How does a small helical protein cover a greasy patch that is hemmed in by charges? That is the problem posed by this site on a bacterial DUF6998 domain-containing protein. Its helices display leucines and aromatic rings among glutamates, while nearby loops and strands add arginines and exposed backbone. A binder has to bury the nonpolar surface without leaving polar groups stripped of water and partners.

The target sequence: MDILAEVKALAVEYHELTGKPLGATGEIGEFEAAEKMGLTLEGARSVGYDATRREGPYRKIQIKSRWKRGGRKWGRVSKIDISKEFDSVMLVLMRGDYEVHEIWEAERHAVVDRLKEPGSKSRNERGQMGVSQFKSIAQKVWPTN

The starting minibinder, 79 residues with three helices and an acidic tail: DEELRRVIREFRRLLRNGKPDDPETRRRFRKYRKKLRFLLALYIYRKFGPEGSEEELEETAERVAADNAADDDDDEDDQ

Predicted structure:
Amino acid sequence: MDILAEVKALAVEYHELTGKPLGATGEIGEFEAAEKMGLTLEGARSVGYDATRREGPYRKIQIKSRWKRGGRKWGRVSKIDISKEFDSVMLVLMRGDYEVHEIWEAERHAVVDRLKEPGSKSRNERGQMGVSQFKSIAQKVWPTN
Amino acid sequence: DEELRRVIREFRRLLRNGKPDDPETRRRFRKYRKKLRFLLALYIYRKFGPEGSEEELEETAERVAADNAADDDDDEDDQ
């Protein structure tokens, strides 16, 4: 069993015993995005983005992750700070076993426009949108078929 | 990588054998979670990060693990 699979199993077991997340959802999502989409992870010192493409056009990519635990909905994408430097946001959606369900990518301009639409304190003040809202402005980039 | 696998196995053993209401077990949970986050960040950034010294890699892993712990607190409120 590979290391990532062992971490996923641990996270599920921890949640079943304690009712709490293990605290590794972001790391698992970064691993999955980098592996599946060919990214270099730029580390915590990068301002406003998490990754760039190893091949093809250079893109500054912010990675967000959601874990569908306990039959709950996907919820909201965590804060996207549009004051920061990035070209796109990539959302990794993982099922209850932490297997990747889908990866979606939205361009900066679409994210900024959606967060600025009036009528939502979450979008306008906290930089958050629902996963369904994110999908409406994004493209599914994984699986490719 | 061997250390990460060892920590994972020890943590899973603790989960299967420990009592979650016991204060010592809860203390060990916190200790293992902290170590796991650091080692996982090292593993990930060694595999997918930019080239750099081992010292730079360890500094990155410490920062990433701390940042992601804060993000998980926000995710818990949404879940």

All structures and outcomes here come from computational prediction, and none has been tested in the lab. In each round, a script applies mutations to the current lead, the best binder so far.

Round 1 tries D1E+I8A+R9E. The binder's Ile8 rests against target Glu6 and Leu10, Asp1 grazes target Ile3, and Arg9 has no stable partner. Predicted affinity decreases sharply, so the starting design remains the lead. Ala8 hardly reaches Leu10, and Glu9 puts negative charge beside Glu6. Lost packing and repulsion could both contribute, despite new salt bridges elsewhere.

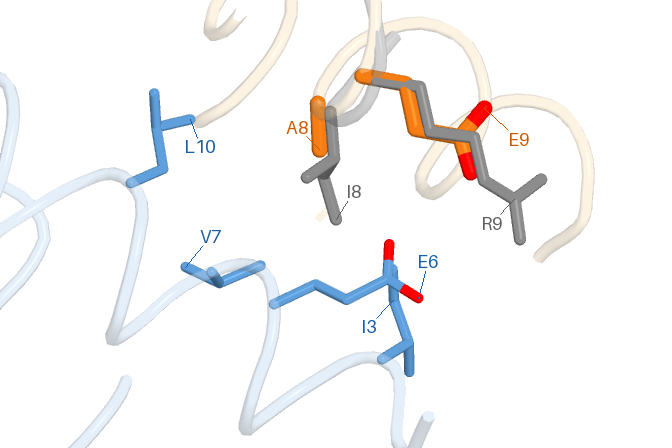
I8A and R9E near target Glu6 and Leu10, with old side chains in gray, new ones in orange and target residues in blue. These views use one predicted model apiece and draw its polar contacts as dashes; the discussion ignores those that don't recur across predictions.

Round 2 brings F48Y+G49D. At the end of the second helix, Phe48 nestles among target Phe31, Ala34, Glu35 and Leu41, sharing a backbone hydrogen bond with that leucine. Gly49 skims target Thr40 and Leu41. Predicted affinity is essentially unchanged, and the lead stays. Tyr48 preserves the ring's contacts and hydrogen-bonds to Glu35, while Asp49 pairs with target Arg45. These polar gains may only repay the cost of shedding water.

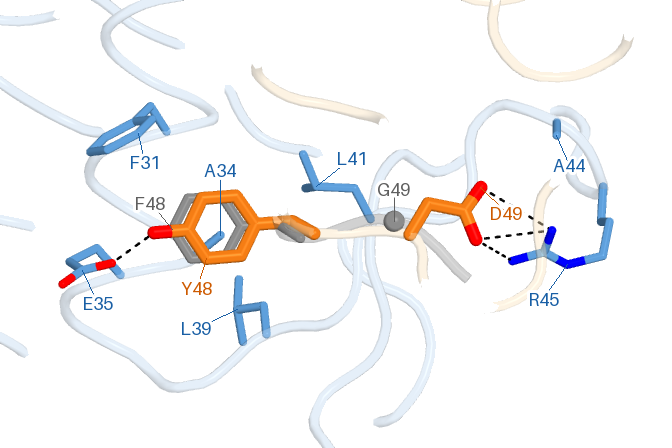
F48Y and G49D beside target Phe31, Glu35, Leu41 and Arg45.

In round 3, R12H+I44H+K47I replaces Arg12, which forms a salt bridge with target Glu13; Ile44, which touches target Glu27 and Phe31; and Lys47, which also leans on Phe31. A large decrease in predicted affinity rules the set out. His12 meets target Leu10 but trades its salt bridge for a hydrogen bond, His44 bonds to Glu27's backbone, and Ile47 scarcely reaches Phe31. The binder's Tyr43 also loses that ring, so poorer coverage of it is a plausible cause.

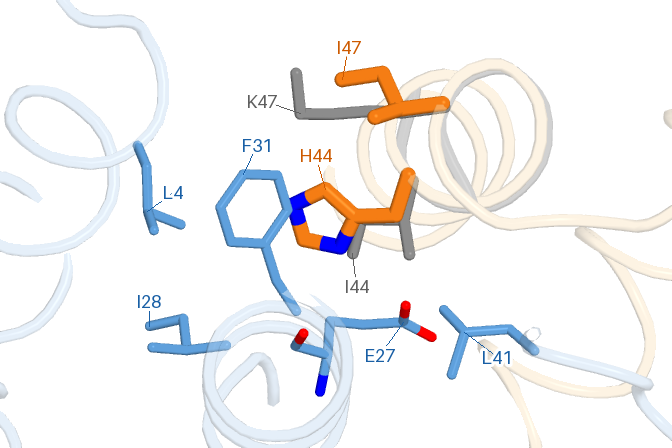
I44H and K47I around target Glu27 and Phe31.

Round 4 tests I44T+N68Y+D71E. Ile44 lies against target Glu27 and Phe31. On the third helix, Asn68 hydrogen-bonds to Glu27, and Asp71 makes no lasting contact. Predicted affinity increases, making this the current lead. Tyr68 spreads across target Gly26, Glu27 and Glu30 and hydrogen-bonds to Glu30. Thr44 keeps only Phe31, and Glu71 brushes target Lys64 and Ser78. The tyrosine's broader footprint is an appealing explanation, though its effect is not isolated.

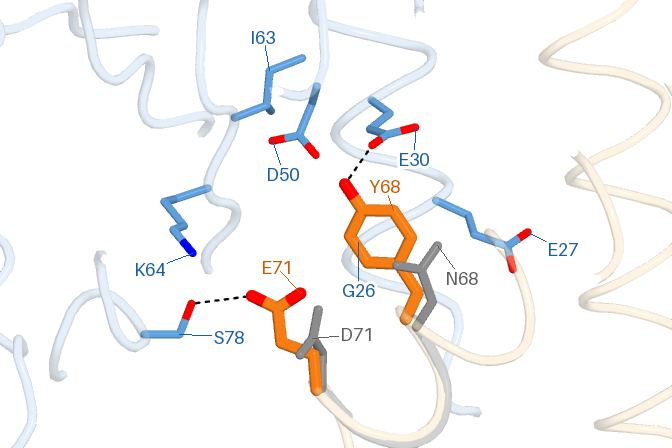
N68Y and D71E with target Gly26, Glu27, Glu30, Lys64 and Ser78.

Round 5 applies T44I+D67R+D75E to that new lead. Thr44 touches target Phe31, Asp67 grazes target Ala44, and Asp75 pairs with target Arg66. Predicted affinity holds about level, so nothing is adopted. Ile44 regains target Glu27 and Arg67 forms salt bridges with target Glu30 and Asp50, but Glu75 loses the Arg66 bridge. Gains and losses may cancel.

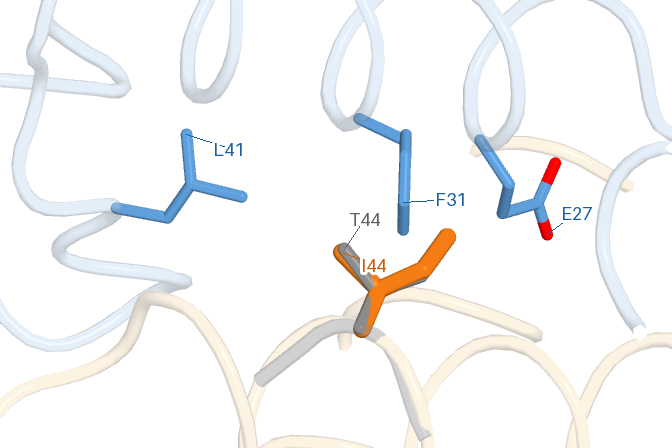
T44I next to target Glu27, Phe31 and Leu41.

Round 6 combines F48Y+L57A+Y68N. Phe48 occupies the patch between target Phe31 and Leu41, Leu57 has no regular target partner, and Tyr68 covers target Gly26, Glu27 and Glu30. Predicted affinity decreases, and the variant is dropped. Tyr48 packs much as before and Ala57 stays out of contact, whereas Asn68 bonds to Glu27 and lets go of Glu30. Since Tyr48 was tolerated earlier, suspicion falls on position 68, although Ala57 could weaken the binder's own packing.

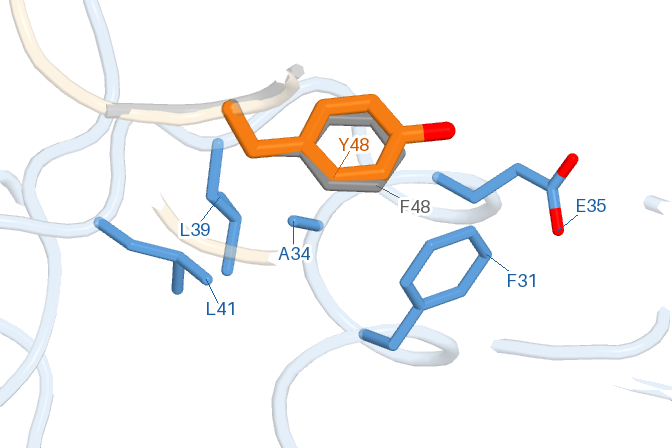
F48Y among target Phe31, Ala34, Glu35 and Leu41.

Round 7 makes L15W+F48V. Leu15 sits on target Glu13, Tyr14 and Leu17, while Phe48 fills its patch by target Phe31 and Leu41. The result is a steep decrease in predicted affinity, and the lead stands. Trp15 retains only Leu17, suggesting an awkward fit. Val48 keeps the same neighbors and backbone bond, but so short a side chain probably fills the space less well.

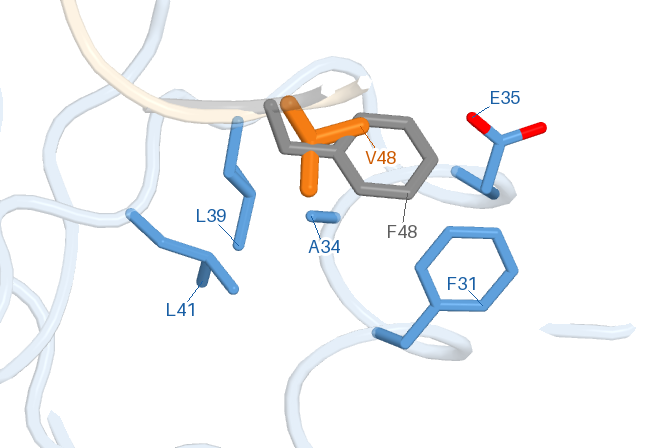
F48V facing target Phe31, Ala34, Glu35 and Leu41.

Round 8 introduces R37Y+K47E+E71K. Arg37 contacts target Gly23, Lys47 rests on target Phe31, and Glu71 lightly touches target Lys64 and Ser78. Predicted affinity hardly moves, leaving the lead in place. Tyr37 keeps Gly23 and bonds to the backbone of target Leu22, while Glu47 and Lys71 disengage. That bond, along with a new salt bridge from binder Arg16 to target Glu13, may offset the losses.

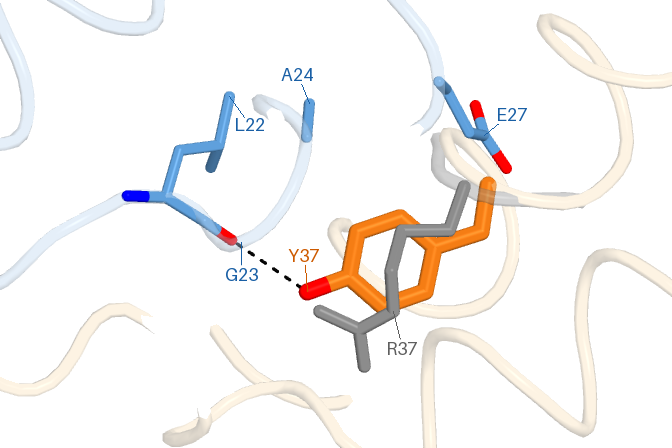
R37Y alongside target Leu22, Gly23, Ala24 and Glu27.

In round 9, I8N+F48L alters Ile8, which covers target Glu6 and Leu10, and Phe48, whose target neighbors include Phe31 and Glu35. Predicted affinity decreases substantially, and both mutations are discarded. The binder shifts on the target, Leu48 loses Glu35, and Asn8 presents a polar amide to the greasy Leu10. Either change could hurt, since touching the same residue need not mean suiting it chemically.

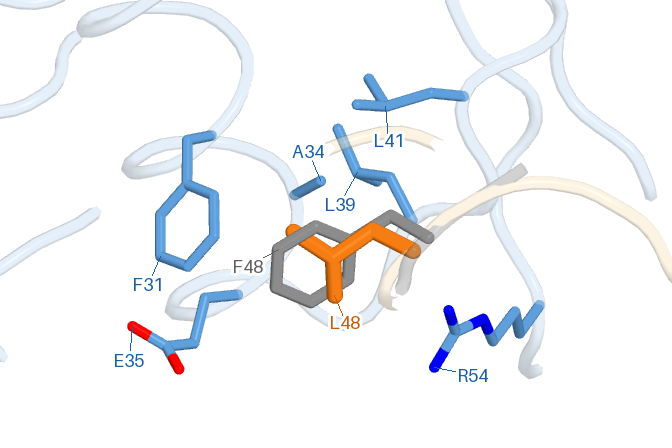
F48L with target Phe31, Ala34, Glu35 and Leu41.

Round 10 tries T44V+D67R+Y68N. Thr44 meets target Phe31, Asp67 skims target Ala44, and Tyr68 hydrogen-bonds to target Glu30. With predicted affinity roughly the same, the lead is retained. Val44 keeps Phe31, Asn68 bonds to target Glu27, and Arg67 bridges to target Glu30 and Asp50. The contrast with round 6 suggests that arginine can compensate for the missing tyrosine by taking over Glu30.

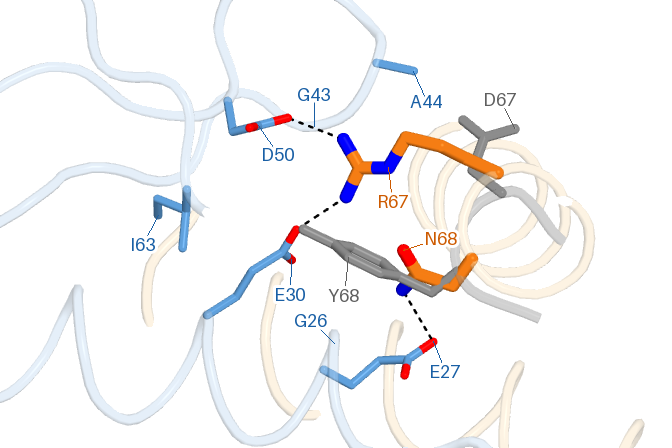
Y68N and D67R near target Glu27, Glu30 and Asp50.

Round 11 installs leucines through R12L+G49L+D67L. Arg12 pairs with target Glu13, while Gly49 only brushes target Thr40 and Leu41, as Asp67 does target Ala44. Predicted affinity decreases, so the set is left behind. Leu12 finds target Leu10, but the other leucines gain little or no purchase. The binder's Tyr68 also loses its packing on target Gly26 and Glu27 and its bond to Glu30. The added grease apparently cannot make up for those losses.

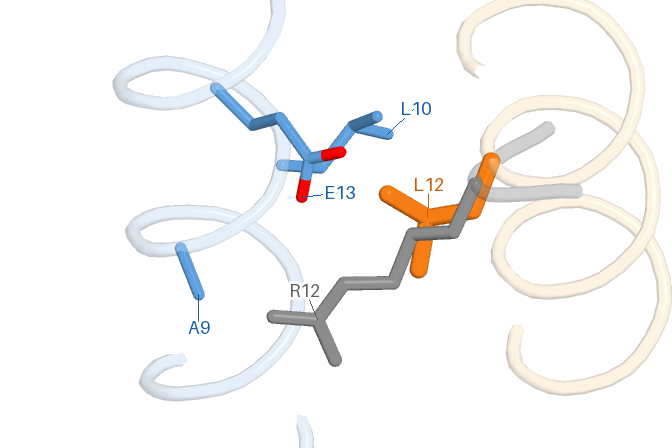
R12L opposite target Ala9, Leu10 and Glu13.

Round 12 is F11V+R33W+E76M. Phe11 spans target Leu10, Tyr14 and Leu22. Arg33 lies along the latter pair and bonds to Leu22's backbone, and Glu76 grazes target Lys20 and Pro21. A decrease in predicted affinity keeps the lead as it is. Val11 reaches only Leu10, Trp33 rests on target Leu22 and Ala24 without the hydrogen bond, and Met76 has no partner. Binder Ile8 and Leu36 lose contacts too, so the whole hydrophobic cluster seems to loosen.

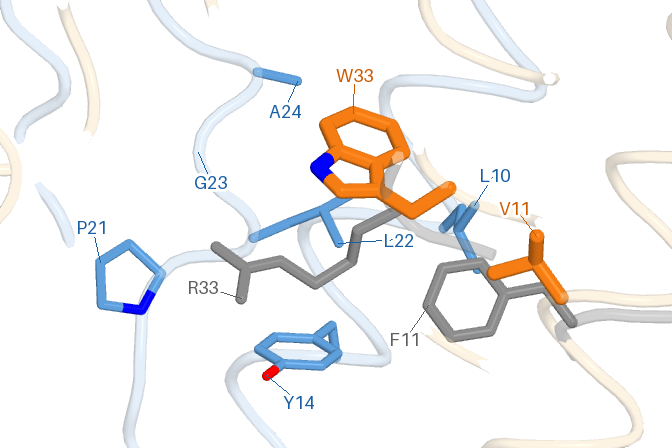
R33W and F11V around target Leu10, Tyr14, Leu22 and Ala24.

Round 13 tests Y43I+T44W. Tyr43 touches target Ile3 and Phe31, and Thr44 shares the latter. Predicted affinity decreases steeply, and neither mutation is kept. Trp44 reaches target Leu4, Glu27 and Phe31, but Ile43 leaves the interface and binder Lys47 slips off Phe31. The bulky indole may crowd its neighbors, while isoleucine may lack the reach of a ring.

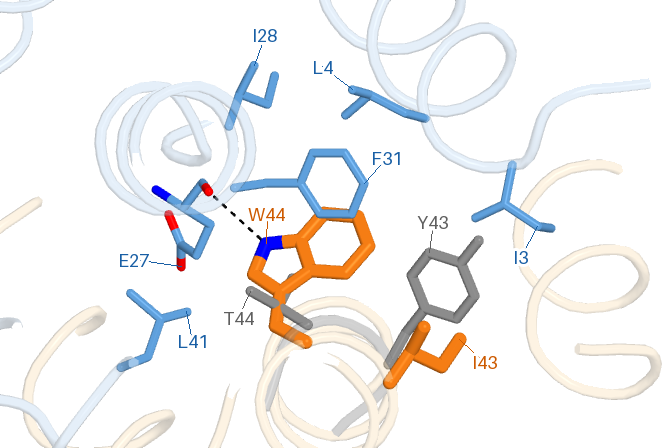
T44W and Y43I beside target Ile3, Leu4, Glu27 and Phe31.

Round 14 brings R5F+R37H+R63Y. On the target, the binder's Arg5 bonds to Met1's backbone, touches Ile3 and pairs with Glu6. Arg37 meets target Gly23, and Arg63 began near the like-charged target Arg45. Predicted affinity shows a large decrease, and the lead carries on. Phe5 packs locally but cannot make arginine's polar bonds. That loss may outweigh His37's new bond to target Glu27 and Tyr63's contact with target Ala44.

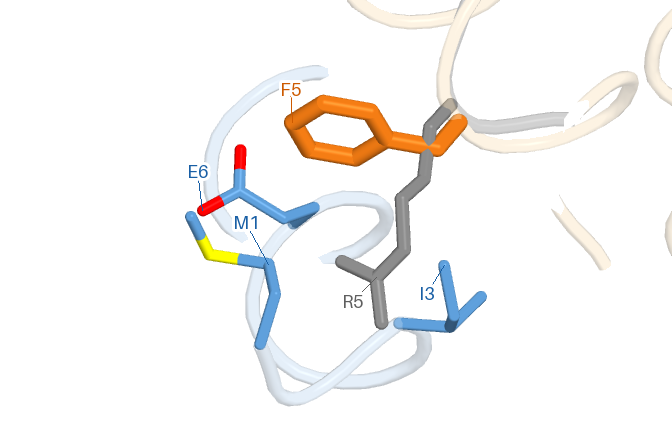
R5F near target Met1, Ile3 and Glu6.

Round 15 makes Y43H+Y45H. Tyr43 rests on target Ile3 and Phe31, while Tyr45 touches target Leu41 and Gly43 and hydrogen-bonds to target Glu30. Predicted affinity increases, and this variant becomes the current lead. The histidines preserve those contacts except Gly43. Farther off, binder Arg16 pairs with target Glu13, Glu71 settles against target Ser78, and Gln79 meets target Arg66. Smaller polar rings may let the binder seat better, though the local contacts alone do not explain the gain.

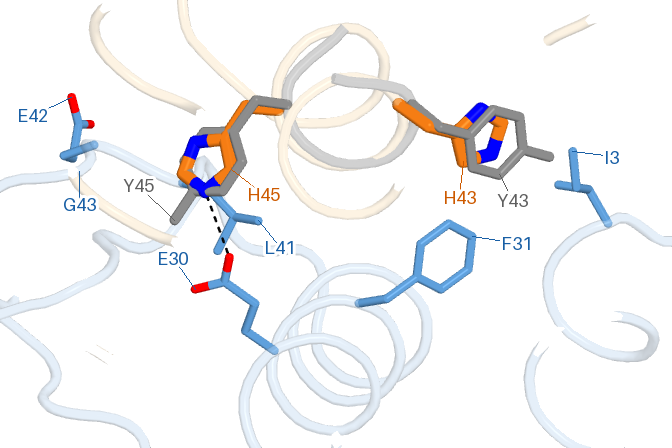
Y45H and Y43H with target Ile3, Glu30, Phe31 and Leu41.

Round 16 applies F38Y+G49A+Y68N. Phe38 is out of contact, Gly49 skims target Thr40 and Leu41, and Tyr68 now hydrogen-bonds to both target Glu30 and Arg45. Predicted affinity decreases, so the histidine-bearing lead stays. Little changes at positions 38 and 49, but Asn68 keeps only its packing on target Gly26 and Glu27. Losing the tyrosine's reach, with no Arg67 to compensate, is the likeliest cause.

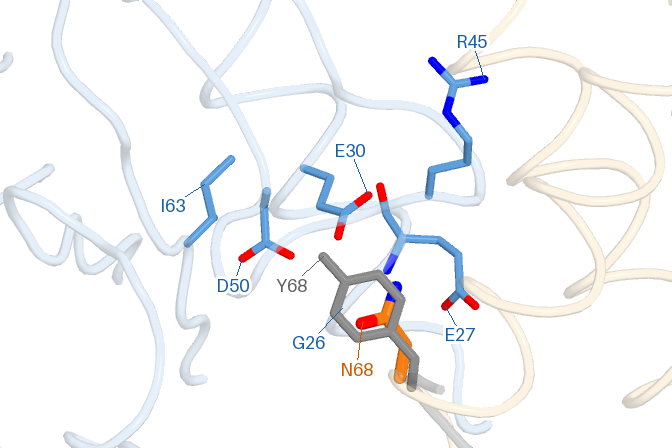
Y68N among target Gly26, Glu27, Glu30 and Arg45.

In round 17, R33D+D77W changes Arg33, which lies across target Tyr14 and Leu22, and the tail's Asp77, which pairs with target Arg66. The pair decreases predicted affinity and is set aside. Asp33 bonds to the backbone of target Gly23 but gives up arginine's packing, and Trp77 exchanges the salt bridge for contact with target Lys20 and Pro21. Either trade could be unfavorable.

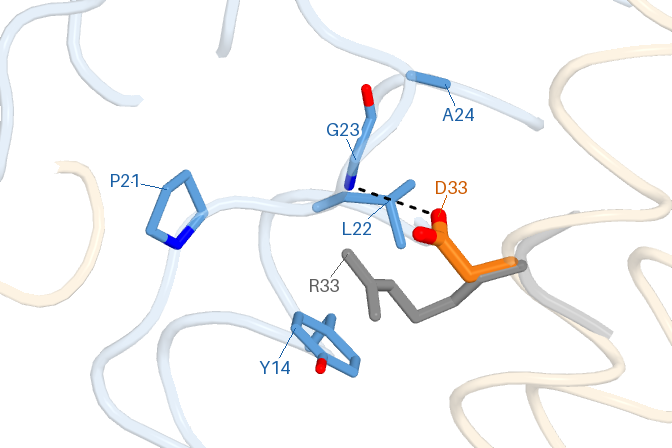
R33D next to target Tyr14, Leu22 and Gly23.

Round 18 tries D1M+R33F+Q79Y. Asp1 grazes target Ile3, and Arg33 touches target Tyr14 while bonding to Leu22's backbone. Gln79 rests on target Arg66 and Trp67, with hydrogen bonds to target Thr25 and Trp67. Predicted affinity decreases sharply, and the mutations are rejected. Binder Met1 settles on Ile3, Phe33 covers target Leu22 through Ala24, and Tyr79 moves to target Arg69. Lost hydrogen bonds at positions 33 and 79 may be responsible, together with lost packing by binder Leu36.

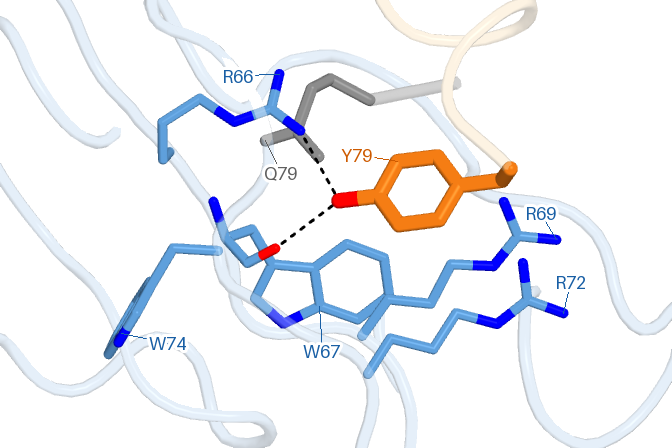
Q79Y near target Arg66, Trp67 and Arg69, with the old binder overlaid on the new pose.

The best design overall comes from round 15. It carries Y43H+I44T+Y45H+N68Y+D71E, with higher predicted affinity than the start and a confidently modelled interface.

Its sequence: DEELRRVIREFRRLLRNGKPDDPETRRRFRKYRKKLRFLLALHTHRKFGPEGSEEELEETAERVAADYAAEDDDDEDDQ

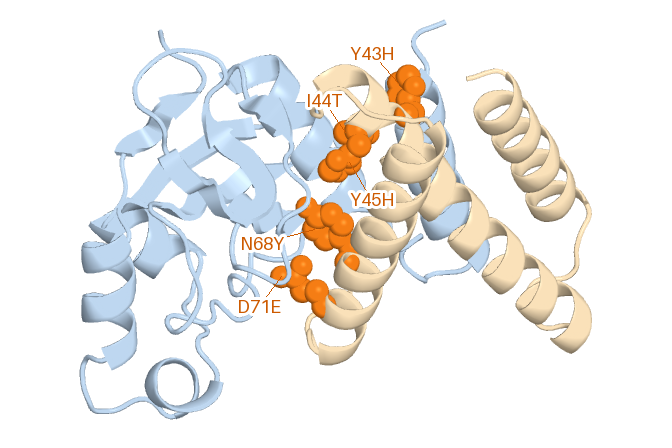
The final complex, with the target in pale blue, the binder in pale orange and side chains that differ from the start as orange spheres.

Because the mutations came in groups, what this target wants at any one position is an inference. The predictions favor a hydrophobic face of binder Ile8, Phe11, Leu15 and Leu36 over target Leu10, Tyr14, Leu17 and Leu22, plus phenylalanine or tyrosine at position 48 between target Phe31 and Leu41. Nearby, they favor histidines together at 43 and 45 and a compact, branched side chain at 44.

Around that core, they favor polar groups with reach: Arg5 and Arg12 for target Glu6 and Glu13, Arg33 for the backbone of target Leu22, and Tyr68 for target Glu30, with Arg67 a possible substitute. The acidic tail ending in Gln79 complements the region around target Arg66. The predictions argue against shrinking the hydrophobic anchors, placing rings at 44 or tryptophan at 15, adding negative charge beside target Glu6, and exchanging well-paired polar residues for greasy ones.